# Fitting a minibinder to an OmpR family response regulator

A tryptophan, the largest of the amino acids, sat in a loop at this binding site, alongside acidic loop residues and a partly hydrophobic helix. The target was a DNA-binding response regulator of the OmpR family from Alphaproteobacteria.

Target sequence: MTHALIIDDNMIFSHSVQKRLEGIGFRSFDKTWTEAQALTAADRRNPDLIVIGDDVEEGSALRAAQAITEKVPVPVLMVTADPIRAKLAIEDQGTVKGPFLLNQIEEAVKQARHVSPRSLDE

The 68-residue minibinder began as: MKEEVKEEIKRIFQQLRSANSFEEFAELFDRLLRIQDENPDLEDFLVRMMPGHIGVWRRYRRELERRQ

Folding the sequences together gives this model.
């Protein structure tokens, strides 16, 4: 099952994310722009991936992703169109990965799926 | 060809600024998404233009929320 939940209020950005995920096999999407919408969408259909973007308050989209992952452990990616934000990608040590640029989504998803659930003993 | 498509995108954003109904905004945003699908090379151009017009979208986002 390949369903993604996208949390961002820039619809052009969310469409770009959807298009790129379609290219790597995602088949269905919930595009949401509030914390409440995201929680409702995840309850109706559990996502296999959560993407949070630039244009939501980090606390509210992140809070939604955290609440969802407490029930259903899925990868969470932060994606940005802002190169300055992308420079901070390696400092995020939680279950949320990123931020990544739009053109980095495909690789970020491969890494997240490959390592989740993760062991470093390979 | 690329310049012609960028000019069409600019015209659509200008129409968004003067649109005065939810249906008009929805149709114009739908056109932008179709152009994005047909022109993957313009992804960054379109995404970067949206922040300059995000107030238009956020106004109509509130109407979307009321309709739910």
């Amino acid at each position: 099952m390949t369903h993604a939940l996208i949390i961002d209020d820039n619809m052009i950005f969310s469409h770009s994310v959807q298009k790129r995920l379609e290219g790597i096999g995602f088949r269905s999407f919930d595009k949401t722009w509030t914390e409440a919408q995201a929680l409702t969408a995840a309850d109706r259909r559990n996502p296999d991936l959560i993407v949070i973007g630039d244009d939501v308050e980090e606390g509210s989209a992140l809070r939604a992703a955290q609440a969802i992952t407490e029930k259903v452990p899925v990868p969470v990616l932060m994606v940005t169109a802002d190169p300055i934000r992308a420079k901070l990608a390696i400092e995020d040590q939680g279950t949320v990965k990123g931020p990544f640029l739009l053109n980095q989504i495909e690789e970020a998803v491969k890494q997240a799926r490959h390592v989740s659930p993760r062991s470093l003993d390979e | 060809m690329k310049e012609e498509v960028k000019e069409e995108i600019k015209r659509i954003f200008q129409q968004l600024r003067s649109a005065n109904s939810f249906e008009e905004f929805a149709e114009l945003f739908d056109r932008l998404l179709r152009i994005q699908d047909e022109n993957p090379d313009l992804e960054d151009f379109l995404v970067r233009m949206m922040p300059g017009h995000i107030g238009v979208w956020r106004r109509y986002r509130r109407e979307l929320e009321r309709r739910q």

Structures and binding changes alike came from a computer model and its scoring of the interface, not from experiments.

The binder's second helix lay against target M11, I12, H15 and S16. Its third ran from target R20 and L102 to D9 and W33. Each change was made to the binder's best version so far, the working design.

## 1. I54G, R61K and Q68H

The first design combined I54G, R61K and Q68H, and scored level with the start. In helix 3, lysine traded arginine's salt bridge to target D9 for one to E57, still touched W33, and reached M11 and the D9 backbone. Binder W57 and R58 lost their bonds to D9, glycine gave up a faint contact, and the terminal residue stayed clear. Gains and losses may have cancelled, and the start remained the working design.

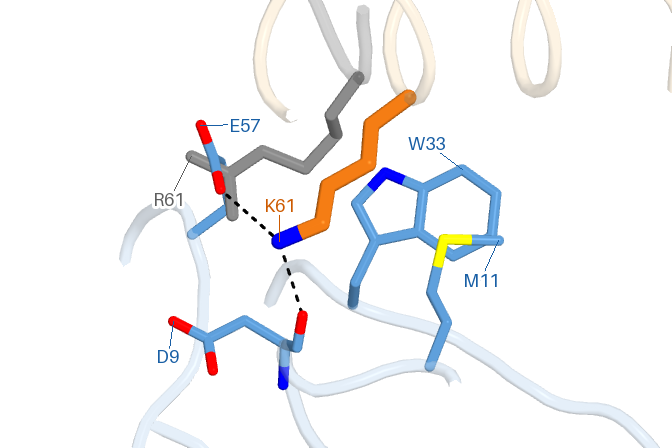
R61K beside target D9, M11, W33 and E57, with the old side chain gray, the new one orange and target residues blue. These views use one predicted model apiece and draw its polar contacts as dashes; the text counts only contacts that most of the models share.

## 2. E43N

E43N brought a predicted loss. This helix 3 glutamate had paired with target R20 and rested against S16 and L102. Shorter, neutral asparagine could not form that salt bridge, a plausible cause, although the new complex was too uncertain to interpret.

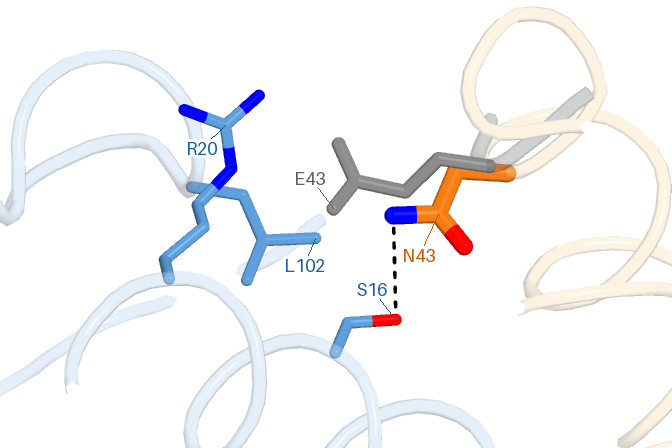
E43N with target S16, R20 and L102.

## 3. D37E, R58S and E65P

Together, D37E, R58S and E65P scored far below the start. The original residues had bonded to target H15, D9 and W33, respectively, and their replacements could not be placed reliably. Losing arginine's charge or straining helix 3 with proline could each have contributed.

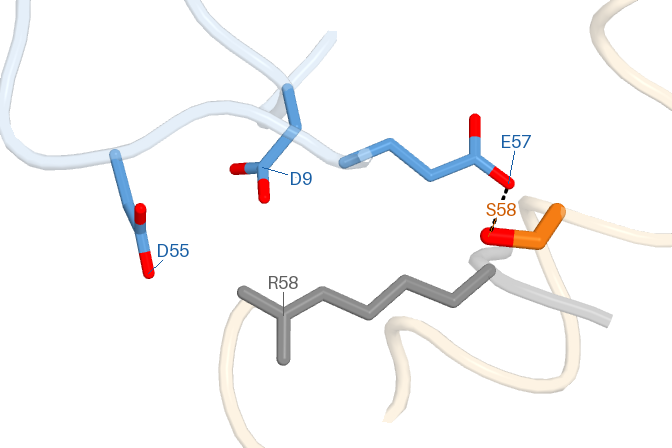
R58S with target D9, D55 and E57.

## 4. Q36V

Q36V left the score essentially unchanged and was set aside. In helix 2, glutamine had leaned on target H15 and hydrogen-bonded to S16. Valine only grazed them, suggesting that the bond was dispensable.

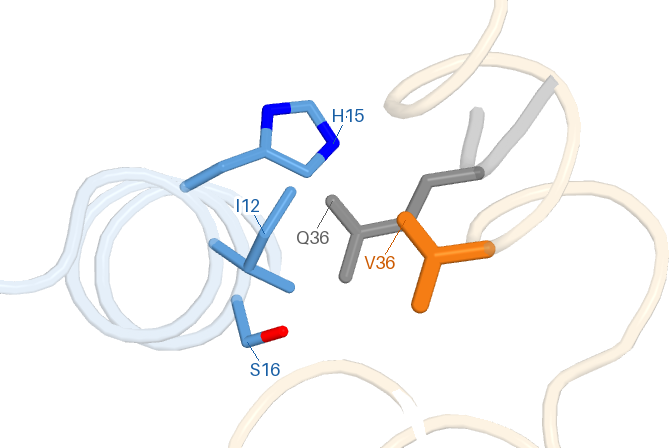
Q36V with target I12, H15 and S16.

## 5. R58S and R61I

Pairing R58S with R61I produced a large predicted loss. Both helix 3 arginines had formed salt bridges to target D9, and R61 had also lain against target W33. No dependable arrangement emerged, but stripping two positive charges from beside an acidic loop was a likely cause.

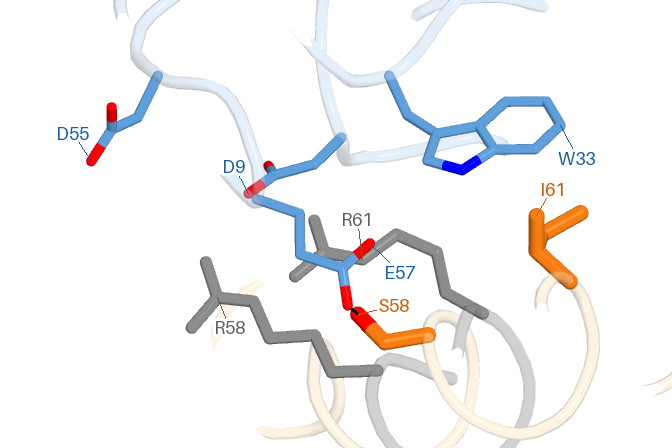
R61I and R58S with target D9, W33, D55 and E57.

## 6. P51K and L64M

With P51K and L64M, the binder was superior by the score, and this became the working design. Proline had skimmed target N10, lysine skimmed N10 and D55, and position 64 made no lasting contact either way. These contacts explained little. Removing a proline may have steadied helix 3, but neither change was tested alone.

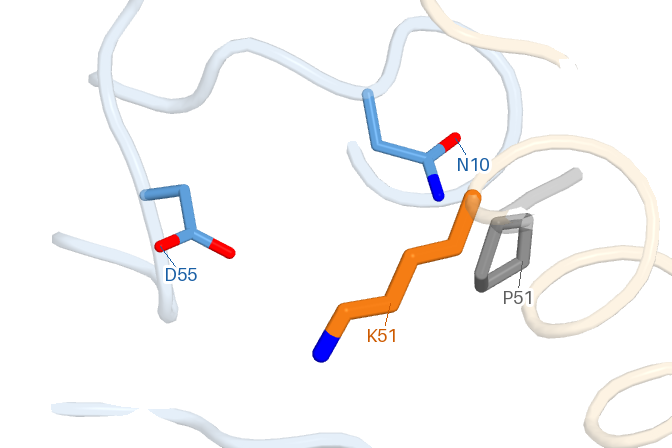
P51K with target N10 and D55.

## 7. L46V and E65A

L46V and E65A scored below the working design. The shorter helix 3 side chains gave up light contacts with target I12 and W33, and the binder shifted. Its F22 met target M11 and I12 as its F29 left M11, and its L33 moved from target H15 to L102. Either original residue may have helped position the binder.

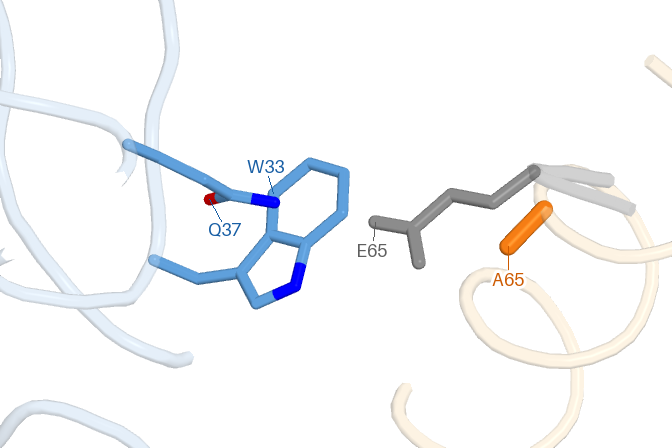
E65A with target W33 and Q37.

## 8. M50E

M50E was inferior by the score. In the middle of helix 3, glutamate still touched target N10 and I12, as methionine had, but binder W57 lost its hydrogen bond to the target D9 backbone. A charge beside hydrophobic I12 was probably costly.

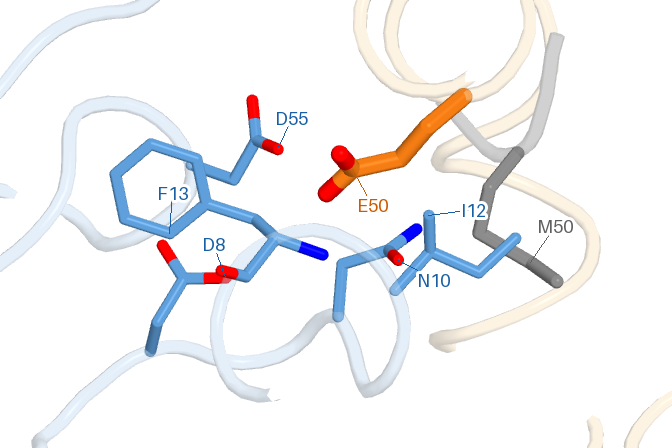
M50E with target D8, N10, I12, F13 and D55.

## 9. M50K

The opposite charge, M50K, gave a large predicted loss. Lysine kept target N10 and bridged to D9, but left I12. Binder V47 also lost I12, while W57 lost its hydrogen bond and R61 its salt bridge to target D9. With both charges disfavored, this position appeared to need a nonpolar side chain.

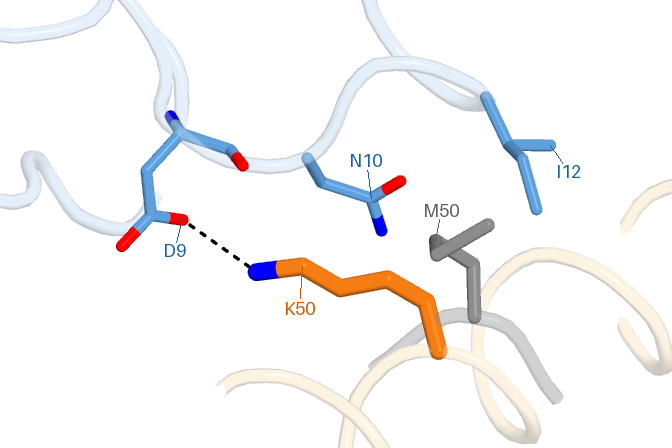
M50K with target D9, N10 and I12.

## 10. D44E

D44E made no appreciable difference to the score and was not kept. The longer acid in helix 3 brushed target A81 and P83 instead of L102, exchanging one marginal contact for others.

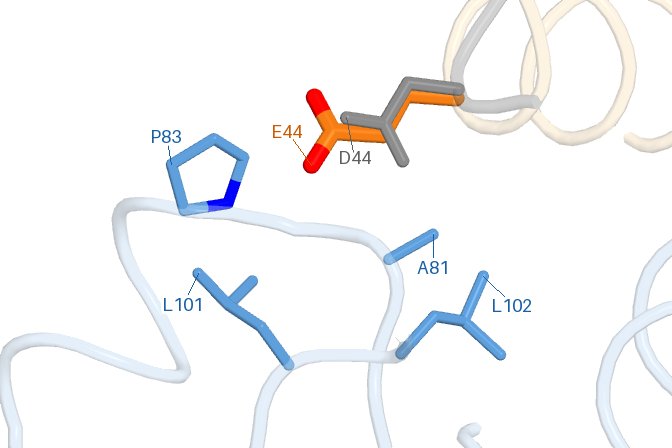
D44E with target A81, P83, L101 and L102.

## 11. Q36V

Q36V returned, now alongside K51 and M64, and scored far above the working design, which it replaced. Here glutamine had hydrogen-bonded to the target I12 backbone. Valine lightly touched I12, H15 and S16, and binder E43 lost contact with target S16. The contacts did not account for the gain, but the contrast with design 4 suggested that a change's value depended on the surrounding sequence.

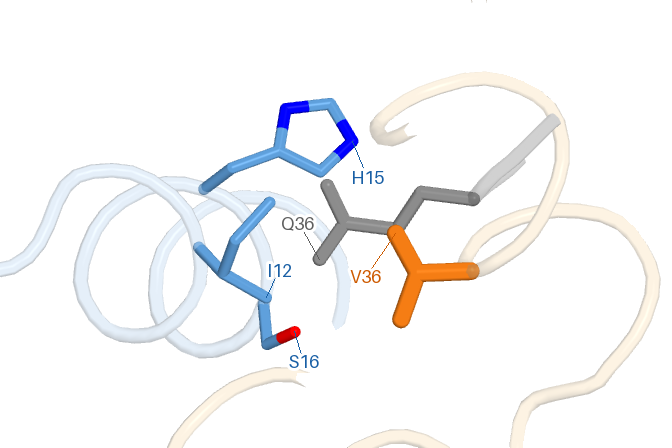
Q36V with target I12, H15 and S16.

## 12. F29Y and D37Y

Two helix 2 changes, F29Y and D37Y, proved far inferior by the score. Y29 kept target M11 and added I12, but Y37 lost aspartate's hydrogen bond to target H15, and binder L33 came off M11. The missing bond or a hydroxyl among hydrophobic neighbors could have been responsible.

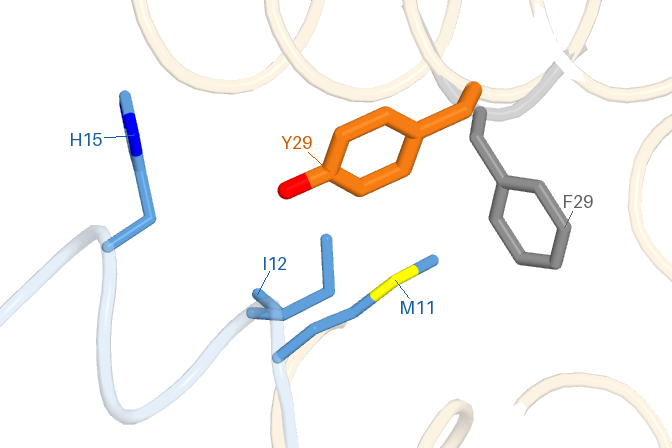
F29Y with target M11, I12 and H15.

## 13. I54V

I54V led to a predicted loss. Isoleucine in helix 3 had rested on target D9; valine, one carbon smaller, hardly reached it, and binder M50 lost target M11. Glycine had been tolerated amid the changes of design 1, so isoleucine perhaps mattered only once it sat closer to the target.

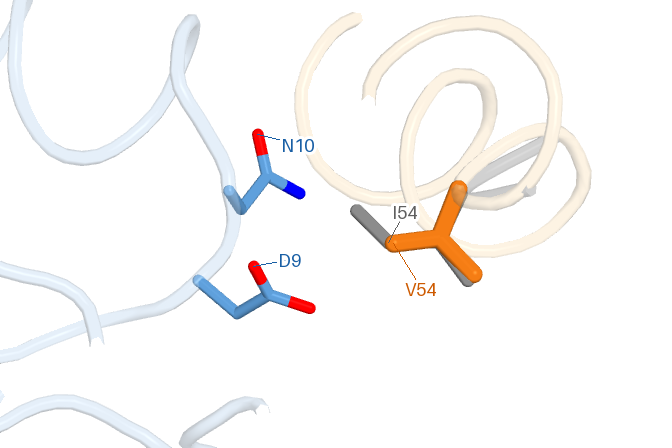
I54V with target D9 and N10.

## 14. R61I

On its own, R61I scored far below the working design. Arginine had bridged target D9 and E57, hydrogen-bonded to the D9 backbone and lain against W33. Isoleucine retained only a glancing touch of W33, suggesting that those polar bonds were central.

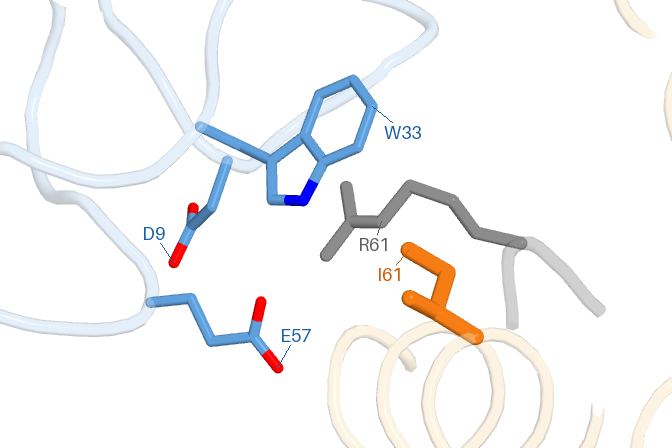
R61I with target D9, W33 and E57.

## 15. R48M, R61Y and E65N

Combining R48M, R61Y and E65N yielded a predicted loss. M48 replaced a hydrogen bond to the target A81 backbone with packing against A81 and D82, while position 65 still just brushed target W33. Y61 bonded to the backbones of target D9 and M11 but lacked arginine's salt bridges, one possible reason for the loss.

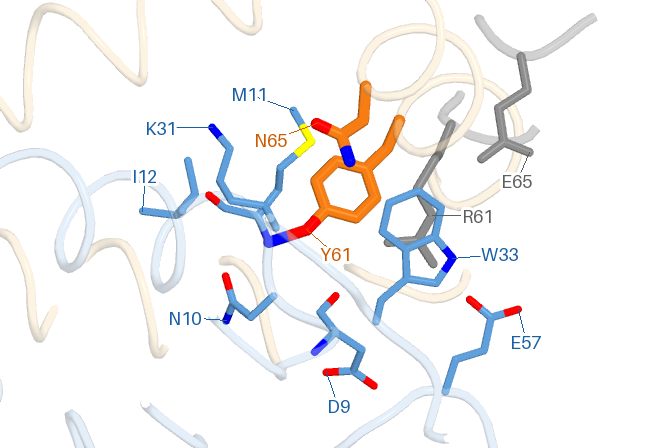
R61Y and E65N with target residues including D9, M11, W33 and E57.

## 16. E43L

By the score, E43L was inferior. Leucine kept target L102 and added S16, and helix 2 gained contacts, but the salt bridge to target R20 disappeared. As with asparagine earlier, the missing negative charge was the likeliest explanation.

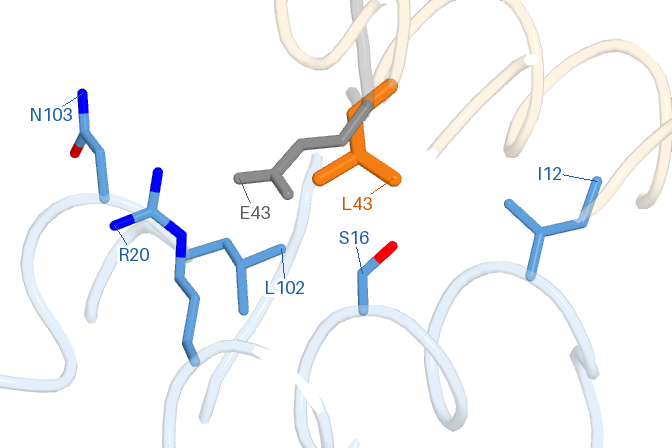
E43L with target I12, S16, R20, L102 and N103.

## 17. D44A, R48E and Y60F

D44A, R48E and Y60F, all in helix 3, delivered a predicted gain and were kept. Alanine touched target A81 less than aspartate had, E48 lost arginine's bond to the A81 backbone and approached the like-charged target D54, and position 60 stayed off the interface. Binder E43 regained target S16, but otherwise the contacts left the gain unexplained.

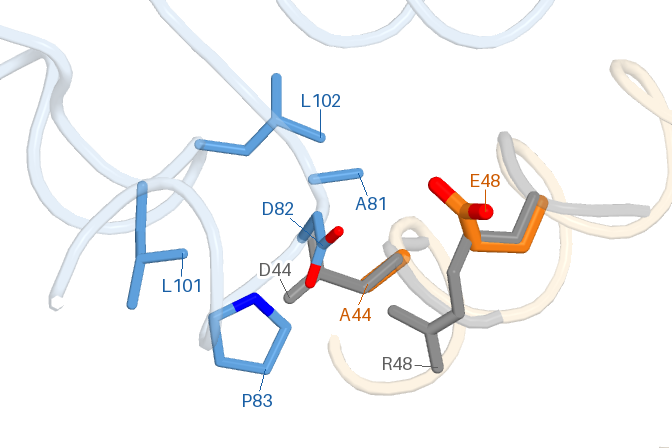
R48E and D44A with target A81, D82, P83, L101 and L102.

## The resulting binder

Design 17 was the best overall, scoring far above the start with a confidently predicted interface. It carried Q36V, D44A, R48E, P51K, Y60F and L64M.

Final sequence: MKEEVKEEIKRIFQQLRSANSFEEFAELFDRLLRIVDENPDLEAFLVEMMKGHIGVWRRFRREMERRQ

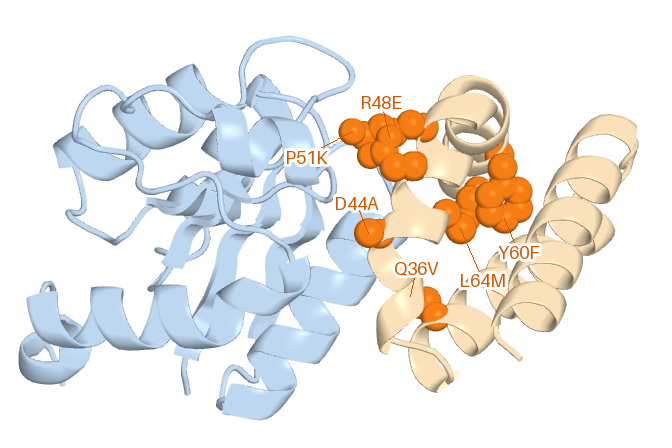
The final complex, with the target pale blue, the binder pale orange and side chains that differ from the start as orange spheres.

## What this target wanted

The predictions favored a hydrophobic center, with binder F29, L33, V47 and M50 covering target M11, I12 and F13. Beside it, binder I54 and W57 met target D9, and D37 hydrogen-bonded to target H15. Valine was favored at binder position 36, though only with K51 and M64 present.

Around that center, the predictions favored complementary charges. Binder E43 paired with target R20, while K51, R58, R61 and R62 faced the target acids D9, D54 and E57. Among those basic residues, the evidence was clearest for a long, positive side chain at 61, which also lay against target W33. The changes to avoid, by these predictions, were a charge at 50, a neutral residue at 43 or 61, and trimming I54 once it rested on the target.